A tryptophan at the end of a helix marks the binding site on this SRPBCC family protein from Staphylococcus, at one edge of a broad surface of aromatic and aliphatic side chains. All structures here, and all verdicts on whether a substitution helps, hurts or leaves binding alone, are computed rather than measured.

Target: MEWEIVNLDIEFKVNASVEKVFEAWTEPKIFKQWLYTSKKTNKIAQNQFEINGEWEIVDEREGKTYKATGTYMDIVKPYKLMYSFKMPQFSDLEYIITIEFIDLENETQVKFN

Starting binder: ERESERRREIRKINQELIPLLEKYVEEIEAGGDDFPSADKIYKVAIIRSLIRFIKFFEEEEEEEEQ

Here is the predicted structure of the unmutated complex.
Amino acid sequence: MEWEIVNLDIEFKVNASVEKVFEAWTEPKIFKQWLYTSKKTNKIAQNQFEINGEWEIVDEREGKTYKATGTYMDIVKPYKLMYSFKMPQFSDLEYIITIEFIDLENETQVKFN
Amino acid sequence: ERESERRREIRKINQELIPLLEKYVEEIEAGGDDFPSADKIYKVAIIRSLIRFIKFFEEEEEEEEQ
Repeated sequence: MEWEIVNLDIEFKVNASVEKVFEAWTEPKIFKQWLYTSKKTNKIAQNQFEINGEWEIVDEREGKTYKATGTYMDIVKPYKLMYSFKMPQFSDLEYIITIEFIDLENETQVKFN
Repeated sequence: ERESERRREIRKINQELIPLLEKYVEEIEAGGDDFPSADKIYKVAIIRSLIRFIKFFEEEEEEEEQ
């Protein structure tokens, strides 16, 4: 089980347009508020938003540094993201995350796997 | 209106989903490991992020009104 990667197949809907949902995943000023770290901590976020570009969030709390980082492998704006994910302070293990955003007019279905 | 009812239905479903995701995190963490594996750490971080994302679109509007 040390290297077993279990796919997290989670689907849900949000009451927002696909453009707003995609922006929340890709705009550093927005995703630093919710992605991979605590909501109200002192965070640095960056995003080289292109295939092979790097994204990064650094969160410092209670004297410890938490970093999440990865590289974009596919981008189909505003419908699909595929990127690597790791937290290098814990492991060199990398996950591959695929997110699909389905436009349902005034709502969006998010498929995370 | 029907559109308003769909938005309420989605919020209701999400409010039921959040506790299920929170329970899943607790089950992962309840393994009793003093030194959790990277796989456990990554899953917890990911699932907590998804919970915060759902809340971001639903609760931020409420908080701004208060």

The binder is a 66-residue minibinder with two helices. Helix 1 runs past target F12, K13 and N15, while helix 2 covers that tryptophan, W34, and the hydrophobic surface extending to target Y95. Each trial modifies the baseline, the best design so far, and all substitutions are in the binder.

## Trial 1: Along helix 2

Y42M+K43V+I54P is a far poorer predicted binder, with no reliable pose. In the baseline, binder Y42 hydrogen-bonds to the backbone of target M87, S91 and L93, which methionine cannot reproduce. Proline probably also distorts helix 2 where it meets target F12, but the effects cannot be separated.

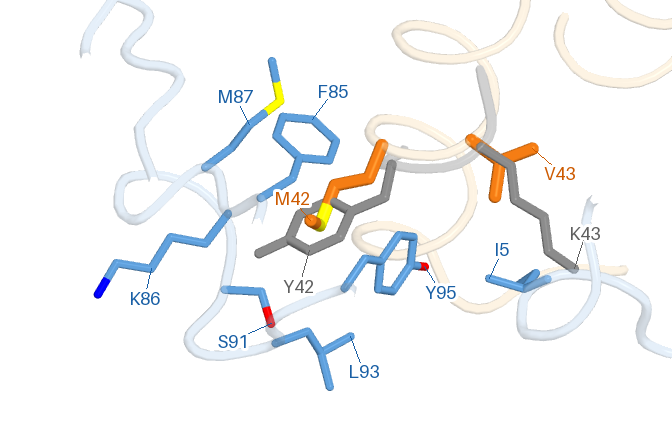
Y42M and K43V, with old side chains gray, new ones orange and target residues, including M87, L93 and Y95, blue. In every panel, a dashed line is a polar contact in that particular model; a bond that most other predictions lack is treated as absent in the text.

## Trial 2: Four polar positions

E3G+N14A+K43P+R52Y also gives a far poorer predicted binder that cannot be placed with confidence. Three of the replaced side chains make hydrogen bonds in the baseline, including binder R52 to the backbone of target W34 and T37. Their loss may matter, though a proline within helix 2 is again a suspect.

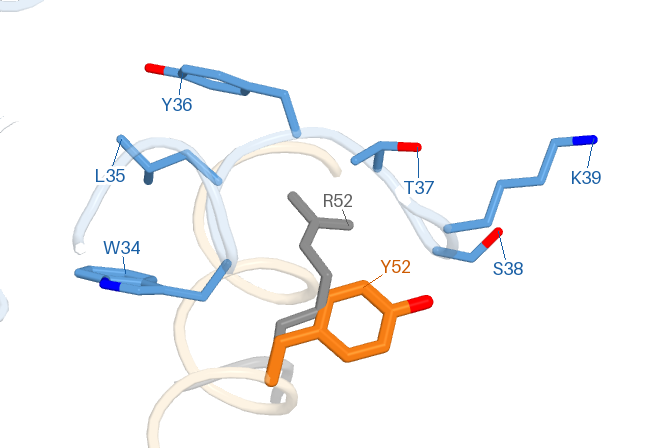
R52Y beside the target stretch from W34 to K39.

## Trial 3: Position 24

Y24M leaves predicted binding about the same. The tyrosine rests against target L8, whereas methionine finds no lasting partner, so that contact appears dispensable. The starting design remains the baseline.

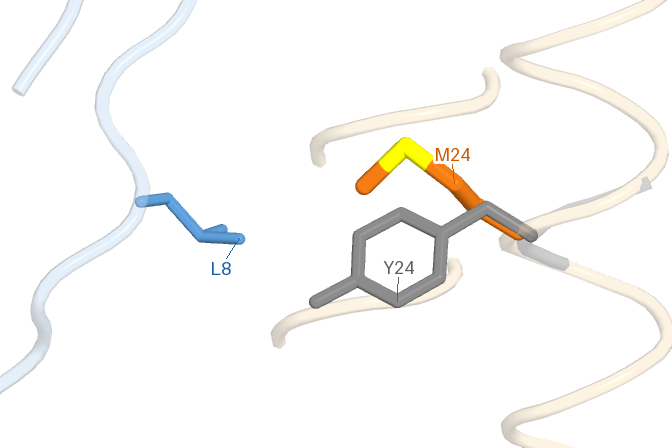
Y24M with target L8.

## Trial 4: Both helices

With E3S+R11Q+D39Q+I46V, the design is a comparable predicted binder and is set aside. Hydrogen bonds to target N106 and Y95 disappear, and binder Q39 leans on target L93 instead. Valine at 46 loses target Y95 but still reaches L8, F85 and F112, which may be enough.

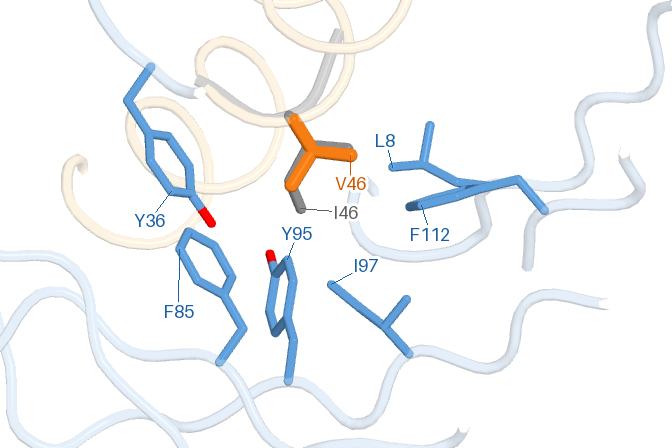
I46V among target L8, F85, Y95 and F112.

## Trial 5: Early helix 1 and position 45

E3M+R6N+R7K+A45Q is neither a better nor a poorer predicted binder, so the baseline stands. Lysine at 7 keeps the hydrogen bond to target N15, as expected for a bond made by the binder's backbone. Methionine trades a hydrogen bond with target N106 for packing, and glutamine settles against target M87, without net benefit.

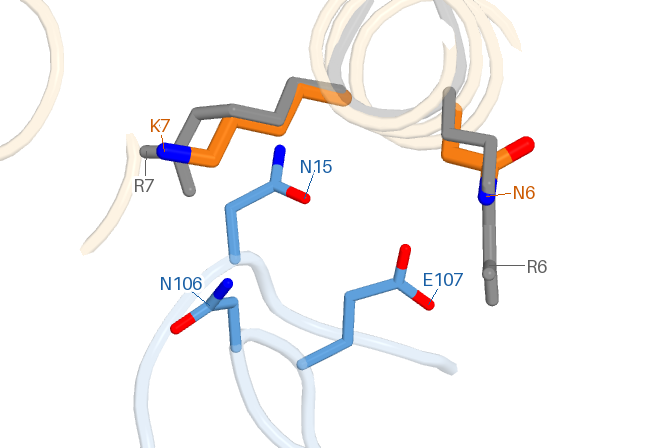
R7K and R6N near target N15, N106 and E107.

## Trial 6: Position 53

F53I makes a better predicted binder and becomes the baseline. Isoleucine keeps the phenylalanine's contacts with target F12, W25 and W34 and gives up V21. Elsewhere, binder I46 gains target Y36, and binder F56 loses target I30. A compact, branched side chain may fit among three aromatic rings more easily than a fourth ring does.

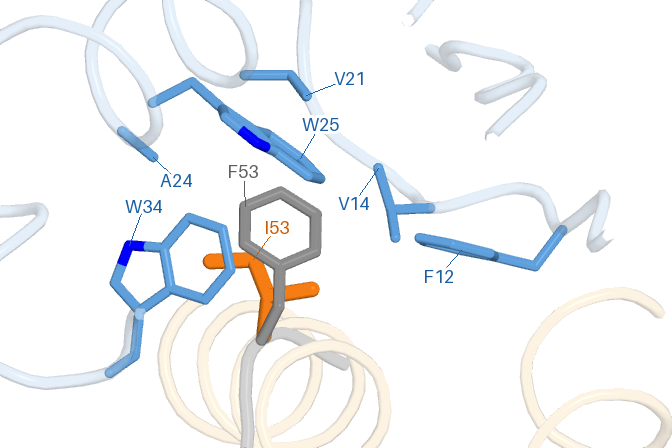
F53I with target F12, V21, W25 and W34.

## Trial 7: Position 42

Y42R yields a similar predicted binder and is not kept. Arginine preserves most of the tyrosine's packing and the hydrogen bond to the backbone of target L93. It loses the bonds to target M87 and S91, but a new salt bridge with target E4 plausibly compensates.

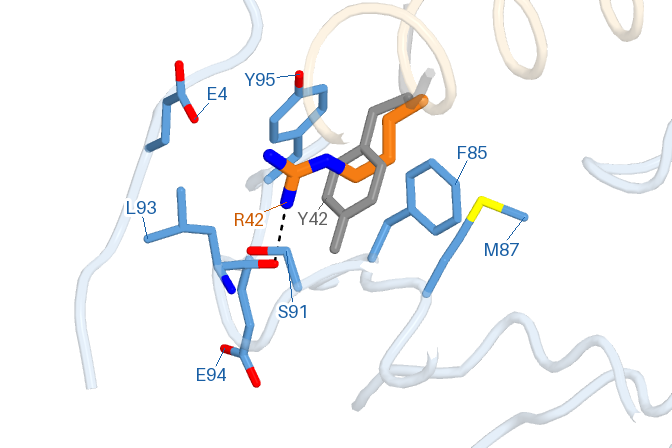
Y42R with target E4, F85, M87, L93 and Y95.

## Trial 8: Positions 7, 37 and 49

R7M+S37N+S49L is a poorer predicted binder. Position 7 keeps its contacts, and position 37 has no steady ones before or after. That points tentatively to position 49, where serine hydrogen-bonds to the backbone of target Y36 and touches W34 and L35, while leucine retains only W34. Binder I53 also loses target F12, suggesting that the extra bulk shifts the helix.

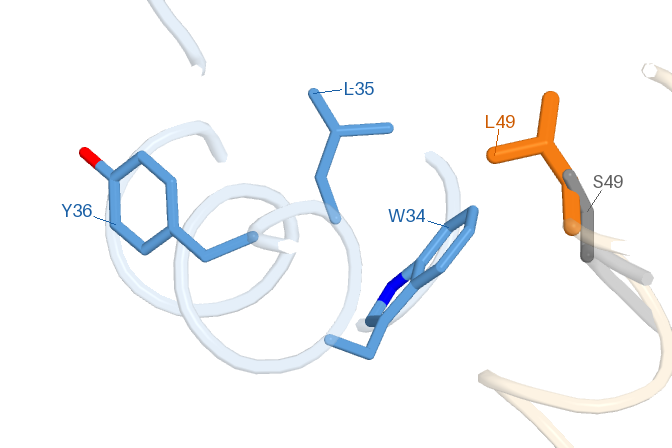
S49L against target W34, L35 and Y36.

## Trial 9: Position 52

Predicted binding is essentially unchanged by R52S, which is not carried forward. Serine still touches target W34 but loses arginine's hydrogen bonds to the backbone of W34 and T37. Either these bonds are worth little, or new packing elsewhere, on target Y36 and I30, offsets them.

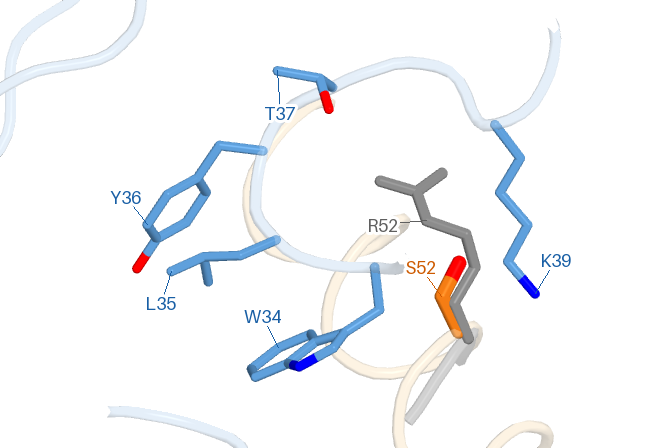
R52S beside target W34, Y36 and T37.

## Trial 10: Two acids and a tyrosine

E3L+Y24M+D39N is a better predicted binder, and all three substitutions join F53I in the baseline. Leucine lies against target N106 in place of a hydrogen bond, and position 24 moves from target L8 to I5. Asparagine keeps a hydrogen bond to target Y95 and adds packing there. Since Y24M alone was neutral earlier, replacing the acids may be what helps, though neither change is isolated.

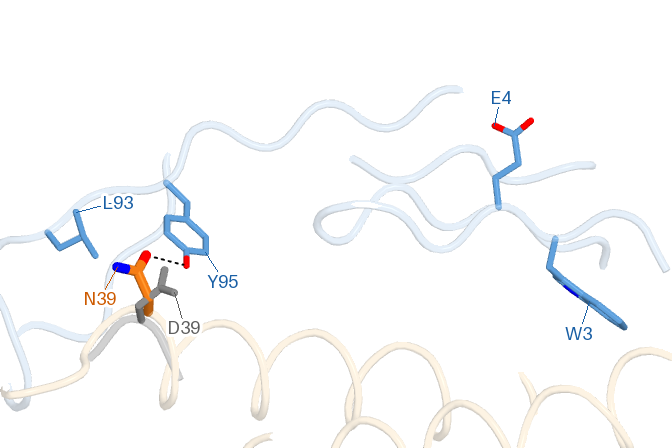
D39N near target W3, E4, L93 and Y95.

## Trial 11: Positions 16, 39, 53 and 61

E16D+N39V+I53T+E61D produces a poorer predicted binder. Threonine at 53 holds only target W25, losing F12 and W34, and valine at 39 gives up target Y95. The two shortened acids behave much as before, so the likely cost is a smaller, more polar residue among the aromatics, the lost hydrogen bond, or both.

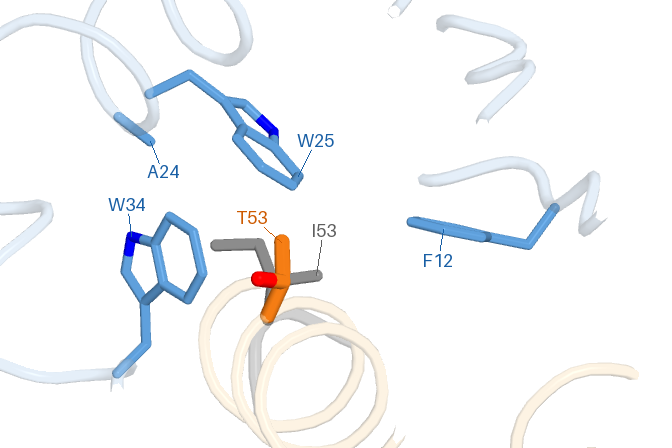
I53T with target F12, A24, W25 and W34.

## Trial 12: Position 13

I13E is about level with the baseline as a predicted binder and is not adopted. Isoleucine only grazes target M1, and glutamate only grazes target K13, consistent with a peripheral position that contributes little.

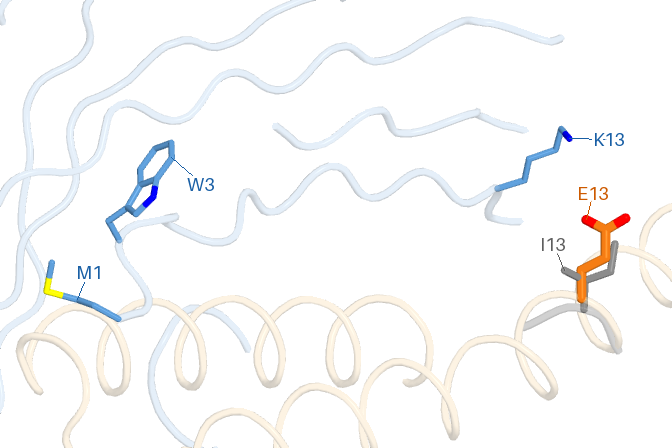
I13E near target M1, W3 and K13.

## Trial 13: Side-chain size on helix 2

A45V+L50A+E61A makes the design a poorer predicted binder. Leucine at 50 spans target I10, F12, W25 and F112, whereas alanine scarcely reaches I10 and probably leaves a cavity. Valine at 45 gains packing on target Y36, F85 and M87, but the hydrogen bonds from binder positions 61 and 39, to target N15 and Y95, are also lost, so the blame may be shared.

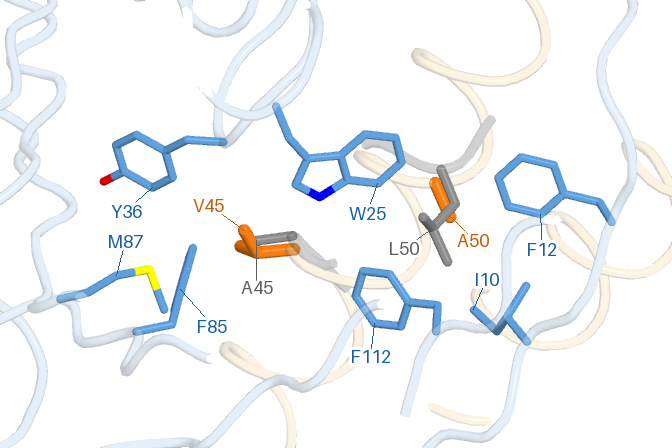
L50A and A45V with target I10, F12, W25, Y36, F85 and M87.

## Trial 14: Late helix 2

I53K+I54L+F57K is a far poorer predicted binder, and no dependable pose emerges. In the baseline, binder I53 sits among the aromatics and F57 covers target V14, A16, K20, V21 and A24. Two lysines would bring charge onto this largely nonpolar surface, a likelier cause than the conservative change at 54.

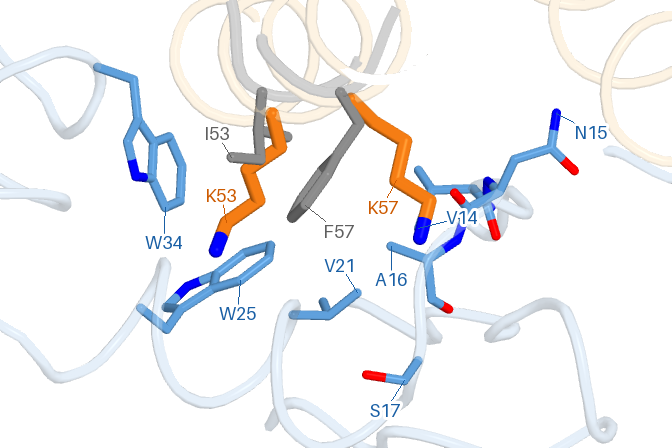
I53K and F57K laid onto the baseline pose, with target V14, V21, W25 and W34.

## Trial 15: The connecting loop

D33G gives an equivalent predicted binder, and the baseline stays. Neither aspartate nor glycine makes steady contact with the target from this loop, which seems to tolerate the added flexibility.

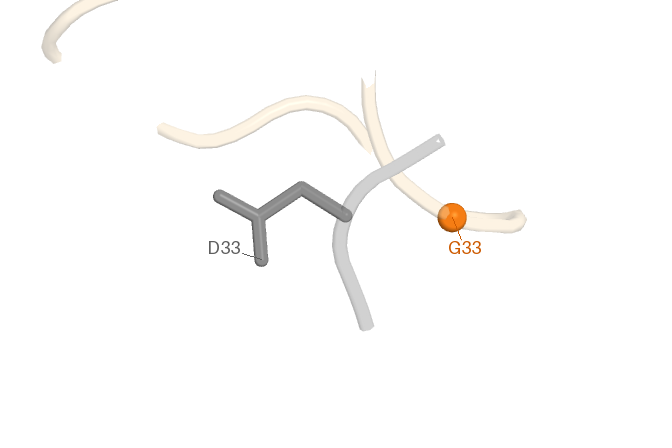
D33G, with no target residue close enough to draw.

## Trial 16: Positions 6, 7, 21 and 46

R6I+R7W+L21I+I46V results in a far poorer predicted binder with no trustworthy pose. In the baseline, binder R6 forms a salt bridge with target E107, and R7 lies against target N15. Yet I46V and other replacements at 6 and 7 were tolerated earlier. The bulky tryptophan or the added beta-branched residues, which can weaken helices, may be responsible; the contacts do not settle it.

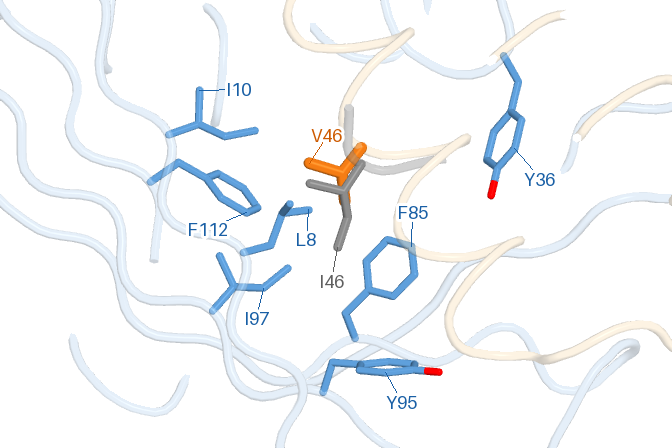
I46V with target L8, Y36, F85, Y95 and F112.

## Trial 17: Early helix 2

A38N+Y42V+K43I is a poorer predicted binder. Valine at 42 still touches target F85, M87 and Y95 but makes none of tyrosine's hydrogen bonds and, unlike arginine, offers no salt bridge in exchange. Position 43 also loses target L8. A new hydrogen bond from binder N38 to the backbone of target F90 apparently cannot make up the difference.

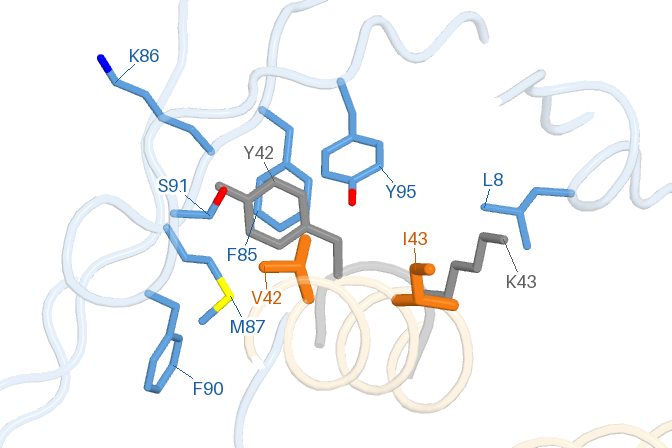
Y42V and K43I with target L8, F85, M87, S91 and Y95.

## Trial 18: Redistributing acidic residues

E1N+E27D+D34G+I46E is a better predicted binder and becomes the baseline. Positions 1, 27 and 34 have no steady target contact before or after. Glutamate at 46 keeps target L8 and F112, presumably through its methylene groups, but loses Y36, F85 and Y95, while binder R6 gains packing on target E107. These contacts do not explain the improvement, and a charge in such hydrophobic surroundings cannot be credited on its own.

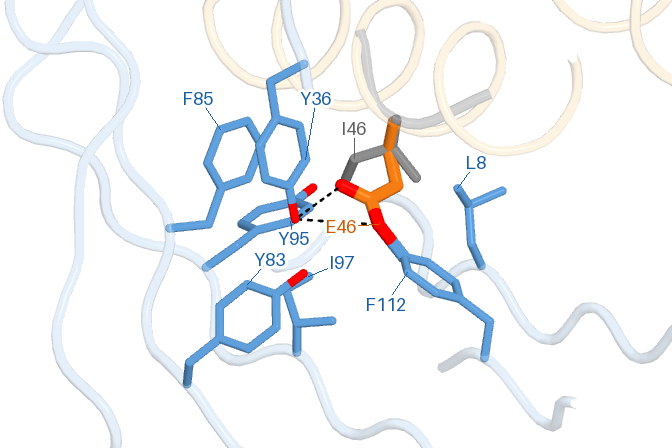
I46E among target L8, Y36, F85, Y95 and F112.

## The resulting design

The design from trial 18 is the best overall and a far better predicted binder than the start. It carries E1N+E3L+Y24M+E27D+D34G+D39N+I46E+F53I.

Final binder: NRLSERRREIRKINQELIPLLEKMVEDIEAGGDGFPSANKIYKVAEIRSLIRIIKFFEEEEEEEEQ

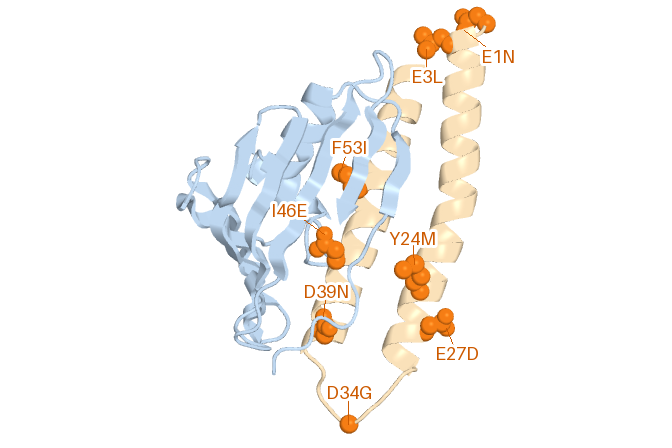
The final complex, with the target pale blue, the binder pale orange and the side chains that differ from the start as orange spheres.

## What this target wants

The predictions favor an unbroken helix 2 with a hydrophobic face formed by binder L50, I53, I54 and F57, covering target F12, W25, W34 and their neighbours. The clearest preference is isoleucine over phenylalanine at 53. Evidence from combined substitutions also supports large nonpolar residues at 50 and 57.

Around that core, they favor a small hydrogen-bonding residue at binder position 49, asparagine at 39 beside target Y95, and a long side chain at 42 that both packs and hydrogen-bonds, either tyrosine or arginine. Helix 1 adds contacts along target K13, N15 and E107. Binder positions 13, 24, 33 and 52 appear more forgiving, and isoleucine, valine and glutamate at 46 can each reach target L8 and F112.

The changes to avoid, all inferred from combinations, are proline in helix 2, lysine or threonine on its hydrophobic face, a bulky residue at 49, short side chains at 42 or 50, and tryptophan at 7 together with extra beta-branching in helix 1.